The target is a bacterial toxin, or possibly one domain of it. The site considered here spans several β-strands together with parts of the helices and loops.

Target sequence: MKPFNWNHIKNQQLIEDRQISFEDILFFIQKGRLLDDIEHPNKTKYLNQRVFVVEVDEYAYLVPYIESDNEIFLKTVIPSRKATKQYLGGKS

The binder is a nanobody (VHH) that starts from this sequence: QVQLVESGGGLVQAGGSLRLACIASGRTSSIRLMAWFRQAPGKEREFVAAITWIGGITYYGESVKGRFTISRDNAKNTVYLQMNRLKPEDTAVYFCAASKRVRAGNLGPSNFDFWGQGTQVTVSS

Co-folded model of the target and the binder:
């Protein structure tokens, strides 16, 4: 399996601002909480970008990423009310 | 385009084992989920097992849970189906399928983008 990577400054910002880390995302993917893995809807602006949809504590997060030959690079972590409603049926 | 080629089918006695392989080629970087389906004569395609490309998360149909194991070779674009304790009712054409997304709550055949030609598995009593 390809290694996951990310910008460490961005990870620190996510921890400070949103109390979630890329390590948390990896943990929940490995626990089977990957709800979806889709191409980015805006292919023109975000060519070759994809999005994980991950459940963390009954809430859905969007995780844009880029896959290369050597790694899966996570861009950010976005909590999503819309995705929570769509994938989890409005739990919360 | 993605091409899927199955192998490993054949004739086996009840209680025996077979291992199917499916090799993906072409634009395989788009694959996020691979699966096995099966179809007996006169019946609809039945979901057997699936594995996510990222995370290695596995799913099984109820009729095969505990007897079949799906796995993926990370160095190859290959998925395997280990079929143990085979029964005559497992007789079917087994199809490899792949999807460009994971839709964990809906693993029906309409959600798969690419299909192989199938390999026959026949289980005799």
């Amino acid at each position: 399996m390809k290694p996951f990577n990310w910008n460490h400054i961005k990870n620190q910002q996510l921890i400070e601002d949103r109390q979630i880390s890329f390590e948390d995302i990896l943990f929940f993917i490995q626990k089977g909480r990957l709800l979806d893995d889709i191409e980015h809807p805006n292919k023109t602006k975000y060519l070759n970008q994809r999005v994980f949809v991950v459940e963390v504590d009954e809430y859905a997060y969007l995780v844009p990423y880029i896959e290369s030959d050597n790694e899966i690079f996570l861009k950010t972590v976005i909590p999503s009310r819309k995705a929570t409603k769509q994938y989890l049926g409005g739990k919360s | 385009q993605v091409q899927l080629v199955e192998s490993g089918g054949g004739l086996v006695q009840a209680g025996g084992s077979l291992r199917l392989a499916c090799i993906a080629s072409g634009r395989t970087s788009s694959i996020r989920l691979m699966a096995w389906f099966r179809q007996a004569p006169g019946k609809e395609r039945e979901f057997v097992a699936a594995i996510t490309w990222i995370g290695g998360i596995t799913y099984y149909g109820e009729s095969v849970k505990g007897r079949f194991t799906i796995s993926r070779d990370n160095a190859k674009n290959t998925v395997y189906l280990q079929m143990n304790r085979l029964k005559p009712e497992d007789t079917a054409v087994y199809f490899c399928a792949a999807s460009k997304r994971v839709r964990a709550g809906n693993l029906g055949p309409s959600n798969f983008d690419f299909w192989g030609q199938g390999t026959q598995v026949t289980v005799s009593s």

Residues are numbered sequentially along each chain, not by an antibody scheme. All structures, and all effects on binding, are computed predictions rather than measurements. Each variant carries substitutions in the binder and is compared with the incumbent, the best design so far, from which it is made.

The first variant has leucine in place of Ile57 in CDR2. The starting design cannot be placed reliably on the target, so the old residue has no assignable contacts. With this substitution, binding is predicted to be compromised. The variant's placement is also uncertain, leaving the result unexplained.

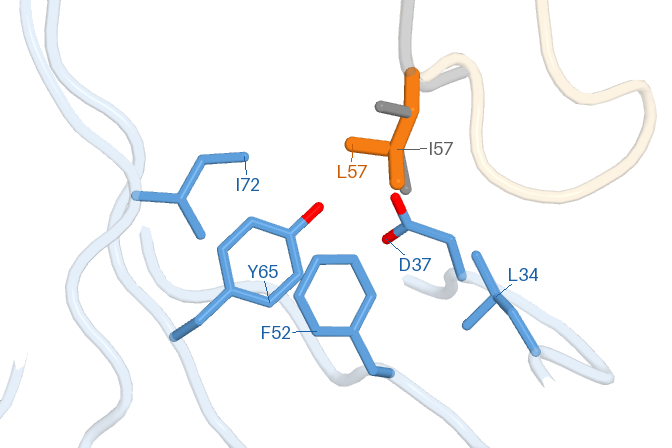
Leucine (orange) in place of Ile57 (gray), with the old binder superposed on the new pose and target residues, including Leu34, Phe52 and Tyr65, in blue. These views use one predicted model apiece and draw its polar contacts as dashes; some don't hold up in repeat predictions, and the text doesn't count them.

The next variant has valine in place of Ile57 and, in CDR3, lysine in place of Arg101. Relative to the incumbent, it is predicted to bind worse. Both substitutions conserve chemical character, and no dependable pose emerges.

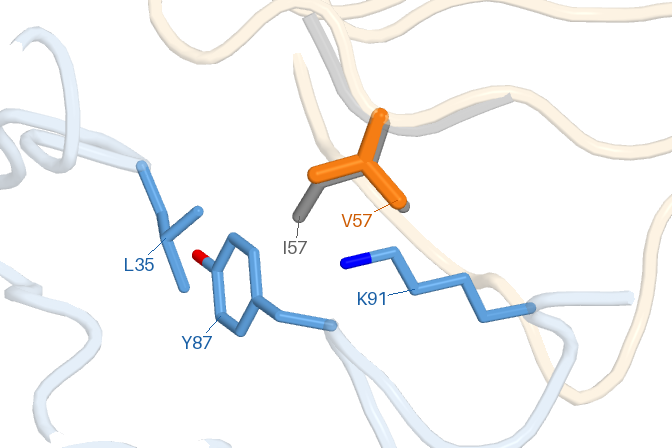
Valine in place of Ile57, with the old binder superposed on the new pose, and target Leu35, Tyr87 and Lys91.

Proline in place of Lys100 and leucine in place of Arg101 take positive charge out of CDR3. The predicted effect is to reduce binding, again without a trustworthy pose to interpret.

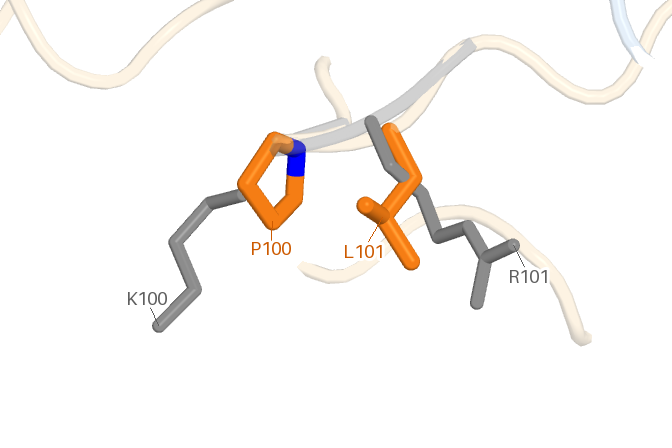
Proline in place of Lys100 and leucine in place of Arg101, with the old binder superposed on the new pose and no target residue near enough to draw.

Tyrosine in place of Val102 puts a large aromatic side chain into CDR3. If this substitution were made, binding would be expected to suffer. Where the ring lies on the target remains uncertain.

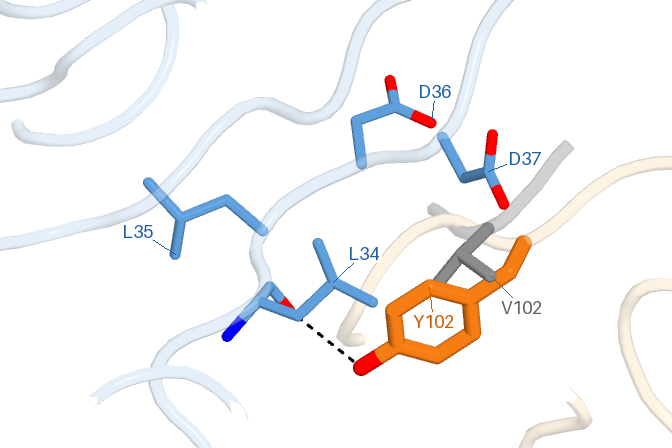
Tyrosine in place of Val102, with target Leu34 through Asp37.

Another CDR3 variant has alanine in place of both Ser99 and Lys100, and asparagine in place of Arg103. It is predicted to bind less well than the incumbent, and it has no settled pose that could say why.

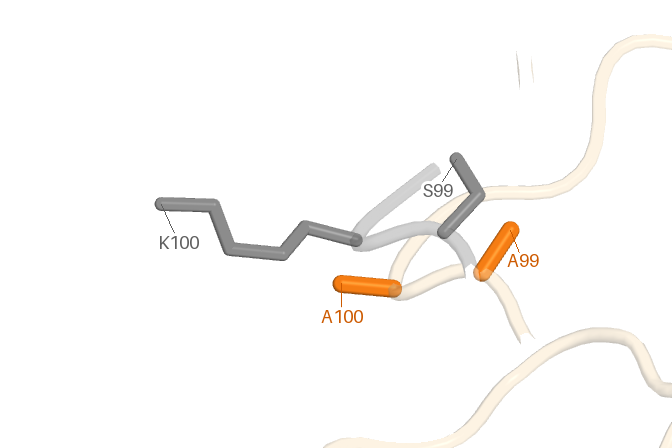
Alanine in place of Ser99 and Lys100, with no target residue near enough to draw.

Asparagine in place of Arg32, in CDR1, comes with glycine in place of Ala104, in CDR3. The expected effect is weaker binding, with the pose still unresolved. The starting design remains the incumbent.

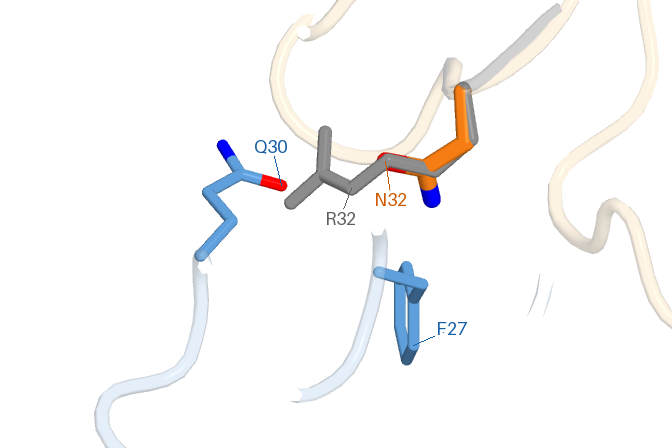
Asparagine in place of Arg32, with the old binder superposed on the new pose, and target Phe27 and Gln30.

Valine in place of Gly55 adds a branched side chain to CDR2. With this substitution, binding is predicted to improve, and the valine is carried forward. The binder now has a defined pose, with Val55 against target Phe4 and Ile29. A plausible reason is that valine anchors the loop on a hydrophobic patch that glycine has no side chain to cover.

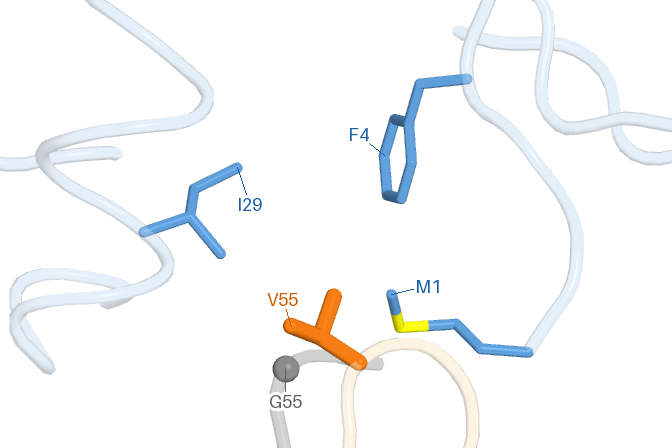
Valine in place of Gly55, with target Met1, Phe4 and Ile29.

The next variant has asparagine in place of Arg103, lysine in place of Ala104 and tyrosine in place of Leu107, all in CDR3. Arg103 only grazes target Leu35 and Asp36, Ala104 rests on target Leu35 and shares a backbone hydrogen bond with it, and Leu107 has no consistent contact. Relative to the incumbent, this variant is expected to bind far better, and all three substitutions are kept.

Asn103 hydrogen-bonds through its backbone to target Asp36. Lys104 retains the alanine's contacts and adds a hydrogen bond to the backbone of target Gly32, while Tyr107 finds no steady partner. In CDR2, Val55 gains target Met1 and Ile57 gains target Gln30, although binder Arg101 loses a hydrogen bond to target Tyr87. The new bonds may fasten CDR3 along the target strand, but this variant alone cannot apportion the credit.

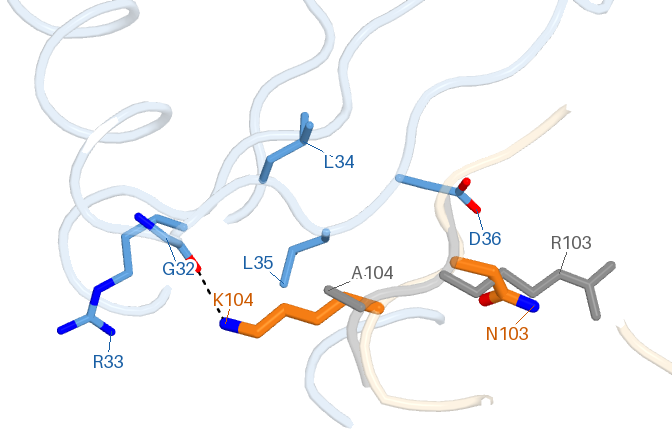
Lysine in place of Ala104 and asparagine in place of Arg103, with target Gly32 through Asp36.

Alanine in place of Lys104 reverts the residue that touches target Gly32 and Leu35. The predicted effect is to reduce binding. The Leu35 contacts survive, but the Gly32 hydrogen bond goes. Binder Val55 also loses target Phe4, and binder Ile57 shifts from target Gln30 to Gly32. Lysine therefore appears to contribute in its own right, probably because its long side chain can carry an amine to the target backbone.

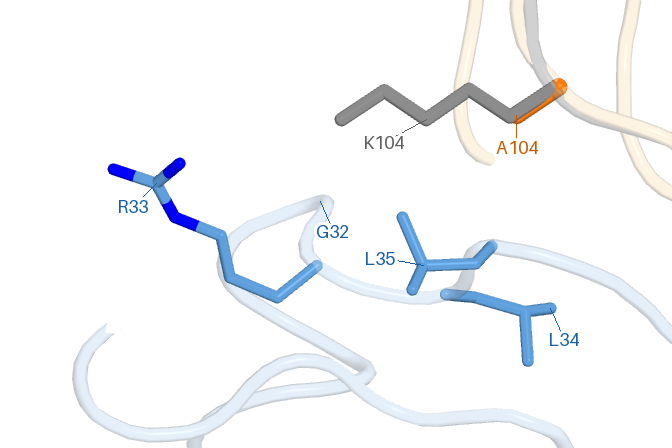
Alanine in place of Lys104, with target Gly32 through Leu35.

Serine in place of Arg32, isoleucine in place of Arg101 and glutamate in place of Asn103 come together. Arg32 forms salt bridges with target Asp37 and Glu67, hydrogen-bonds to target Tyr65, and lies against target Arg50 despite their like charges. Arg101 forms a salt bridge with target Asp36 and leans on target Ile38, while the Asn103 backbone bonds to the same aspartate. With these substitutions, binding is predicted to be severely compromised. No reliable pose remains, plausibly because removing arginines and adding a carboxylate suits these acidic residues poorly.

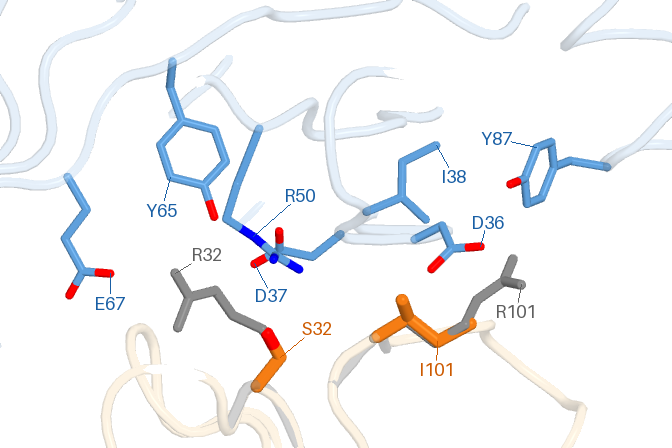
Isoleucine in place of Arg101 and serine in place of Arg32, superposed on the earlier pose, with target residues including Asp36, Asp37 and Glu67.

The next variant has alanine in place of Ser99, proline in place of Asn103 and alanine in place of Lys104. Ser99 has no lasting contact, Asn103 engages target Asp36, and Lys104 engages target Gly32 and Leu35. Relative to the incumbent, the variant is predicted to bind far worse, and its placement becomes uncertain. Proline lacks a backbone amide hydrogen, so it may forfeit the Asp36 bond and compound the loss of lysine.

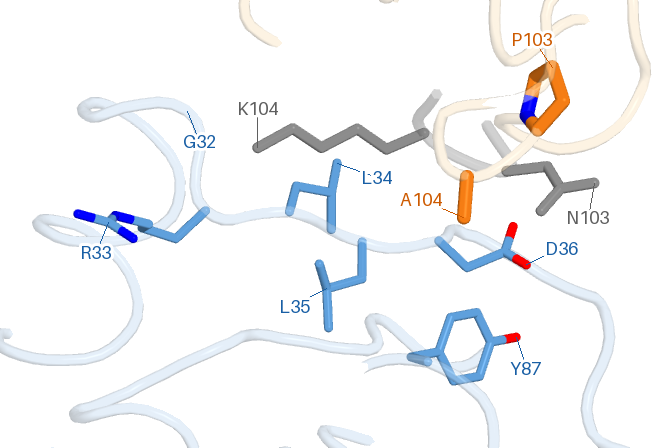
Alanine in place of Lys104 and proline in place of Asn103, superposed on the earlier pose, with target Gly32 through Asp36 and Tyr87.

Tyrosine in place of Arg32 is combined with histidine in place of both Val102 and Lys104. Val102 lies against target Asp36 and Asp37 and bonds to both through its backbone, while Arg32 supplies its salt bridges and Lys104 reaches target Gly32. The computed effect is a large reduction in binding, with no dependable pose. Lost charge and bulky rings along the strand could both contribute.

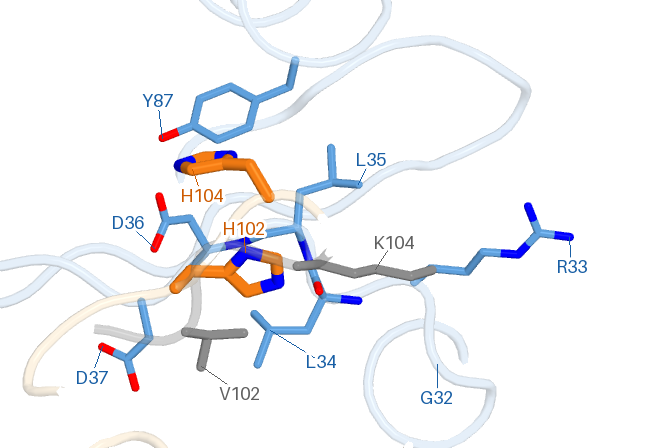
Histidine in place of Val102 and Lys104, superposed on the earlier pose, with target Gly32 through Asp37 and Tyr87.

Isoleucine in place of Lys104 again alters the partner of target Gly32 and Leu35. If it were made, binding would be expected to weaken greatly. Isoleucine keeps the Leu35 contacts but cannot supply the Gly32 bond. Binder Arg101 regains target Tyr87, and binder Val55 loses target Met1. Alanine lacks the same bond at a smaller predicted cost, so β-branching may be an added burden, though the contacts do not establish this.

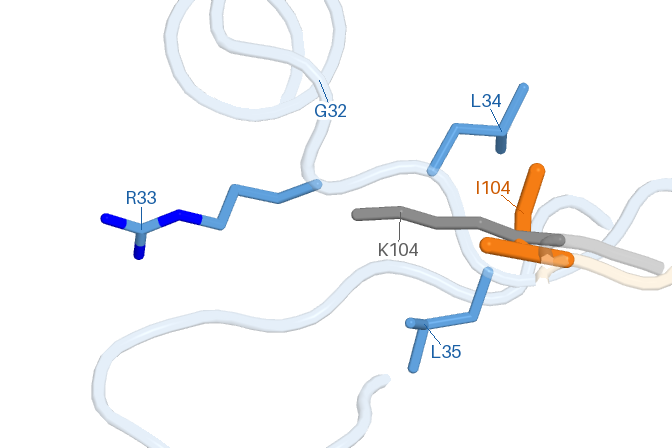
Isoleucine in place of Lys104, with target Gly32 through Leu35.

Isoleucine in place of Val55 enlarges a residue nestled among target Met1, Phe4, Ile29 and Gln30. This variant is predicted to bind worse than the incumbent. Isoleucine touches only Phe4 and Ile29, suggesting that the patch fits the smaller valine better.

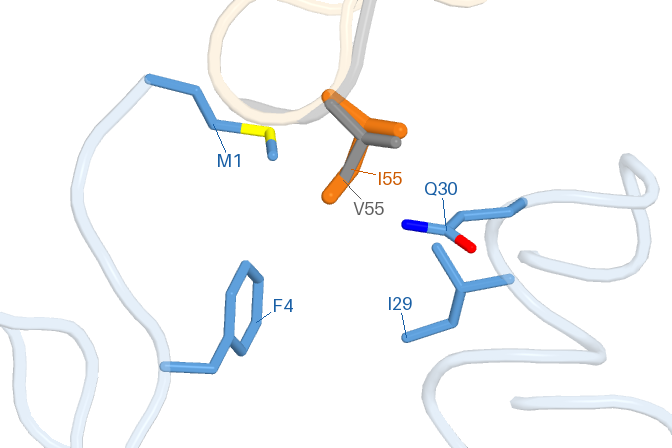
Isoleucine in place of Val55, with target Met1, Phe4, Ile29 and Gln30.

Another variant has phenylalanine in place of Ser29, in CDR1, and glutamine in place of both Val55 and Asn103. Ser29 just brushes target Glu67, Val55 covers the hydrophobic patch, and Asn103 bonds to target Asp36. The expected effect is a steep fall in binding, and the pose is no longer well defined. A polar amide on the hydrophobic patch is one possible cause, but the substitutions cannot be separated.

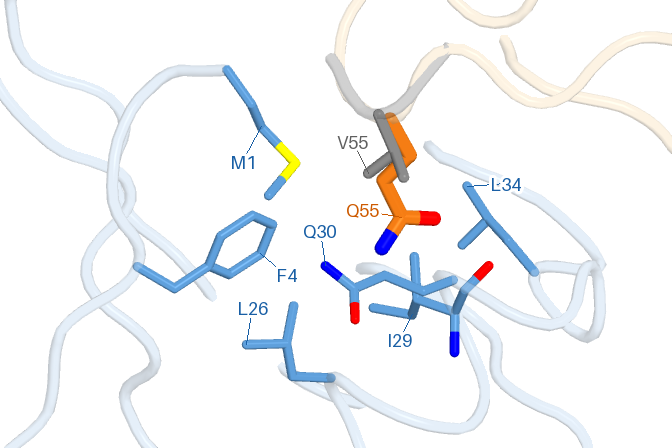
Glutamine in place of Val55, superposed on the earlier pose, with target residues including Met1, Phe4, Ile29 and Gln30.

Lysine in place of Arg32 comes with tryptophan in place of Ile54 and phenylalanine in place of Arg101. Ile54, in CDR2, sits against target Phe4 and Ile72, and the arginines pair with target Asp36, Asp37 and Glu67. With these substitutions, binding is predicted to be badly impaired, and the binder cannot be placed with confidence. Phenylalanine cannot form a salt bridge, lysine may not reproduce arginine's network, and tryptophan may crowd its site, so any of them could be responsible.

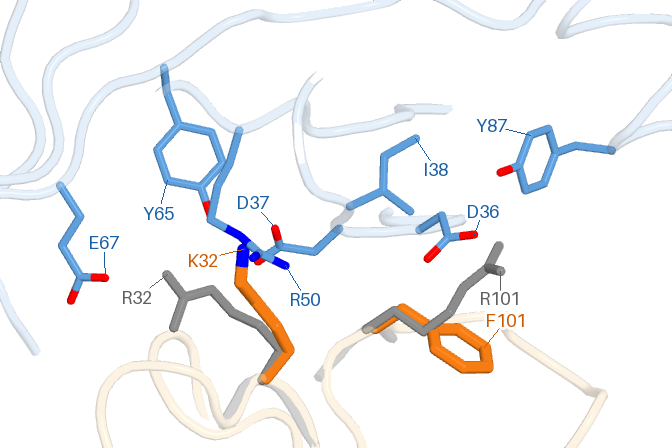
Lysine in place of Arg32 and phenylalanine in place of Arg101, superposed on the earlier pose, with target residues including Asp36, Asp37, Ile38 and Glu67.

Leucine in place of Ile57 is paired with methionine in place of Phe112, in CDR3. Ile57 touches target Gln30, and Phe112 has no consistent contact. Relative to the incumbent, this variant is expected to bind better, and both substitutions are kept. Leu57 spreads across target Gln30, Gly32 and Leu34, while Met112 has no steady partner. The broader packing may explain the gain, although an indirect effect of methionine cannot be excluded. The same leucine was unfavorable in the starting design, so any benefit may depend on an already anchored loop or on Met112.

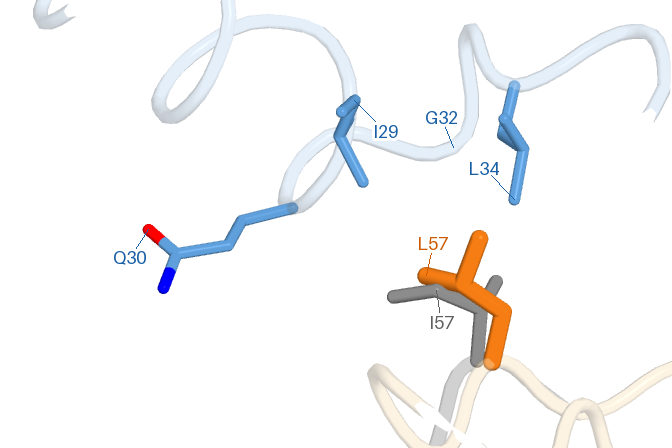
Leucine in place of Ile57, with target Ile29, Gln30, Gly32 and Leu34.

This last variant is the best design overall, differing from the start by Val55, Leu57, Asn103, Lys104, Tyr107 and Met112. Its interface is modelled with confidence, and it is predicted to bind far better than the starting design.

Final sequence: QVQLVESGGGLVQAGGSLRLACIASGRTSSIRLMAWFRQAPGKEREFVAAITWIVGLTYYGESVKGRFTISRDNAKNTVYLQMNRLKPEDTAVYFCAASKRVNKGNYGPSNMDFWGQGTQVTVSS

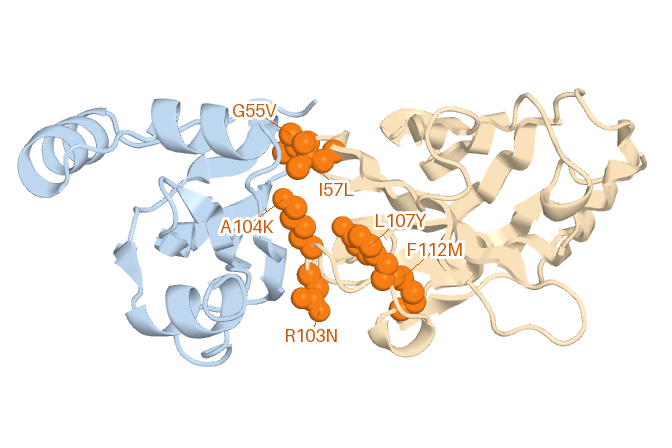
The final complex, with the target in pale blue, the binder in pale orange and the side chains that differ from the start as orange spheres.

The predictions favor a binder that combines hydrophobic packing, charge pairing and backbone hydrogen bonds. In CDR2 they favor well-fitted aliphatic side chains: Ile54 on target Phe4 and Ile72, the compact Val55 on target Ile29 and Gln30, and Leu57 extending to target Leu34. They favor arginine at binder position 32, facing target Asp37, Tyr65 and Glu67, and at 101, facing target Asp36, although neither was substituted alone. Binder Val102, Asn103 and Lys104 supply backbone bonds along target Leu35 to Asp37, and the long lysine side chain also reaches target Gly32.

The predictions disfavor glycine or isoleucine at binder position 55, and alanine or isoleucine at 104. Less directly, from combined substitutions or uncertain poses, they argue against removing the interface arginines, and against tryptophan at 54, glutamine at 55, aromatic rings at 102, and proline or glutamate at 103.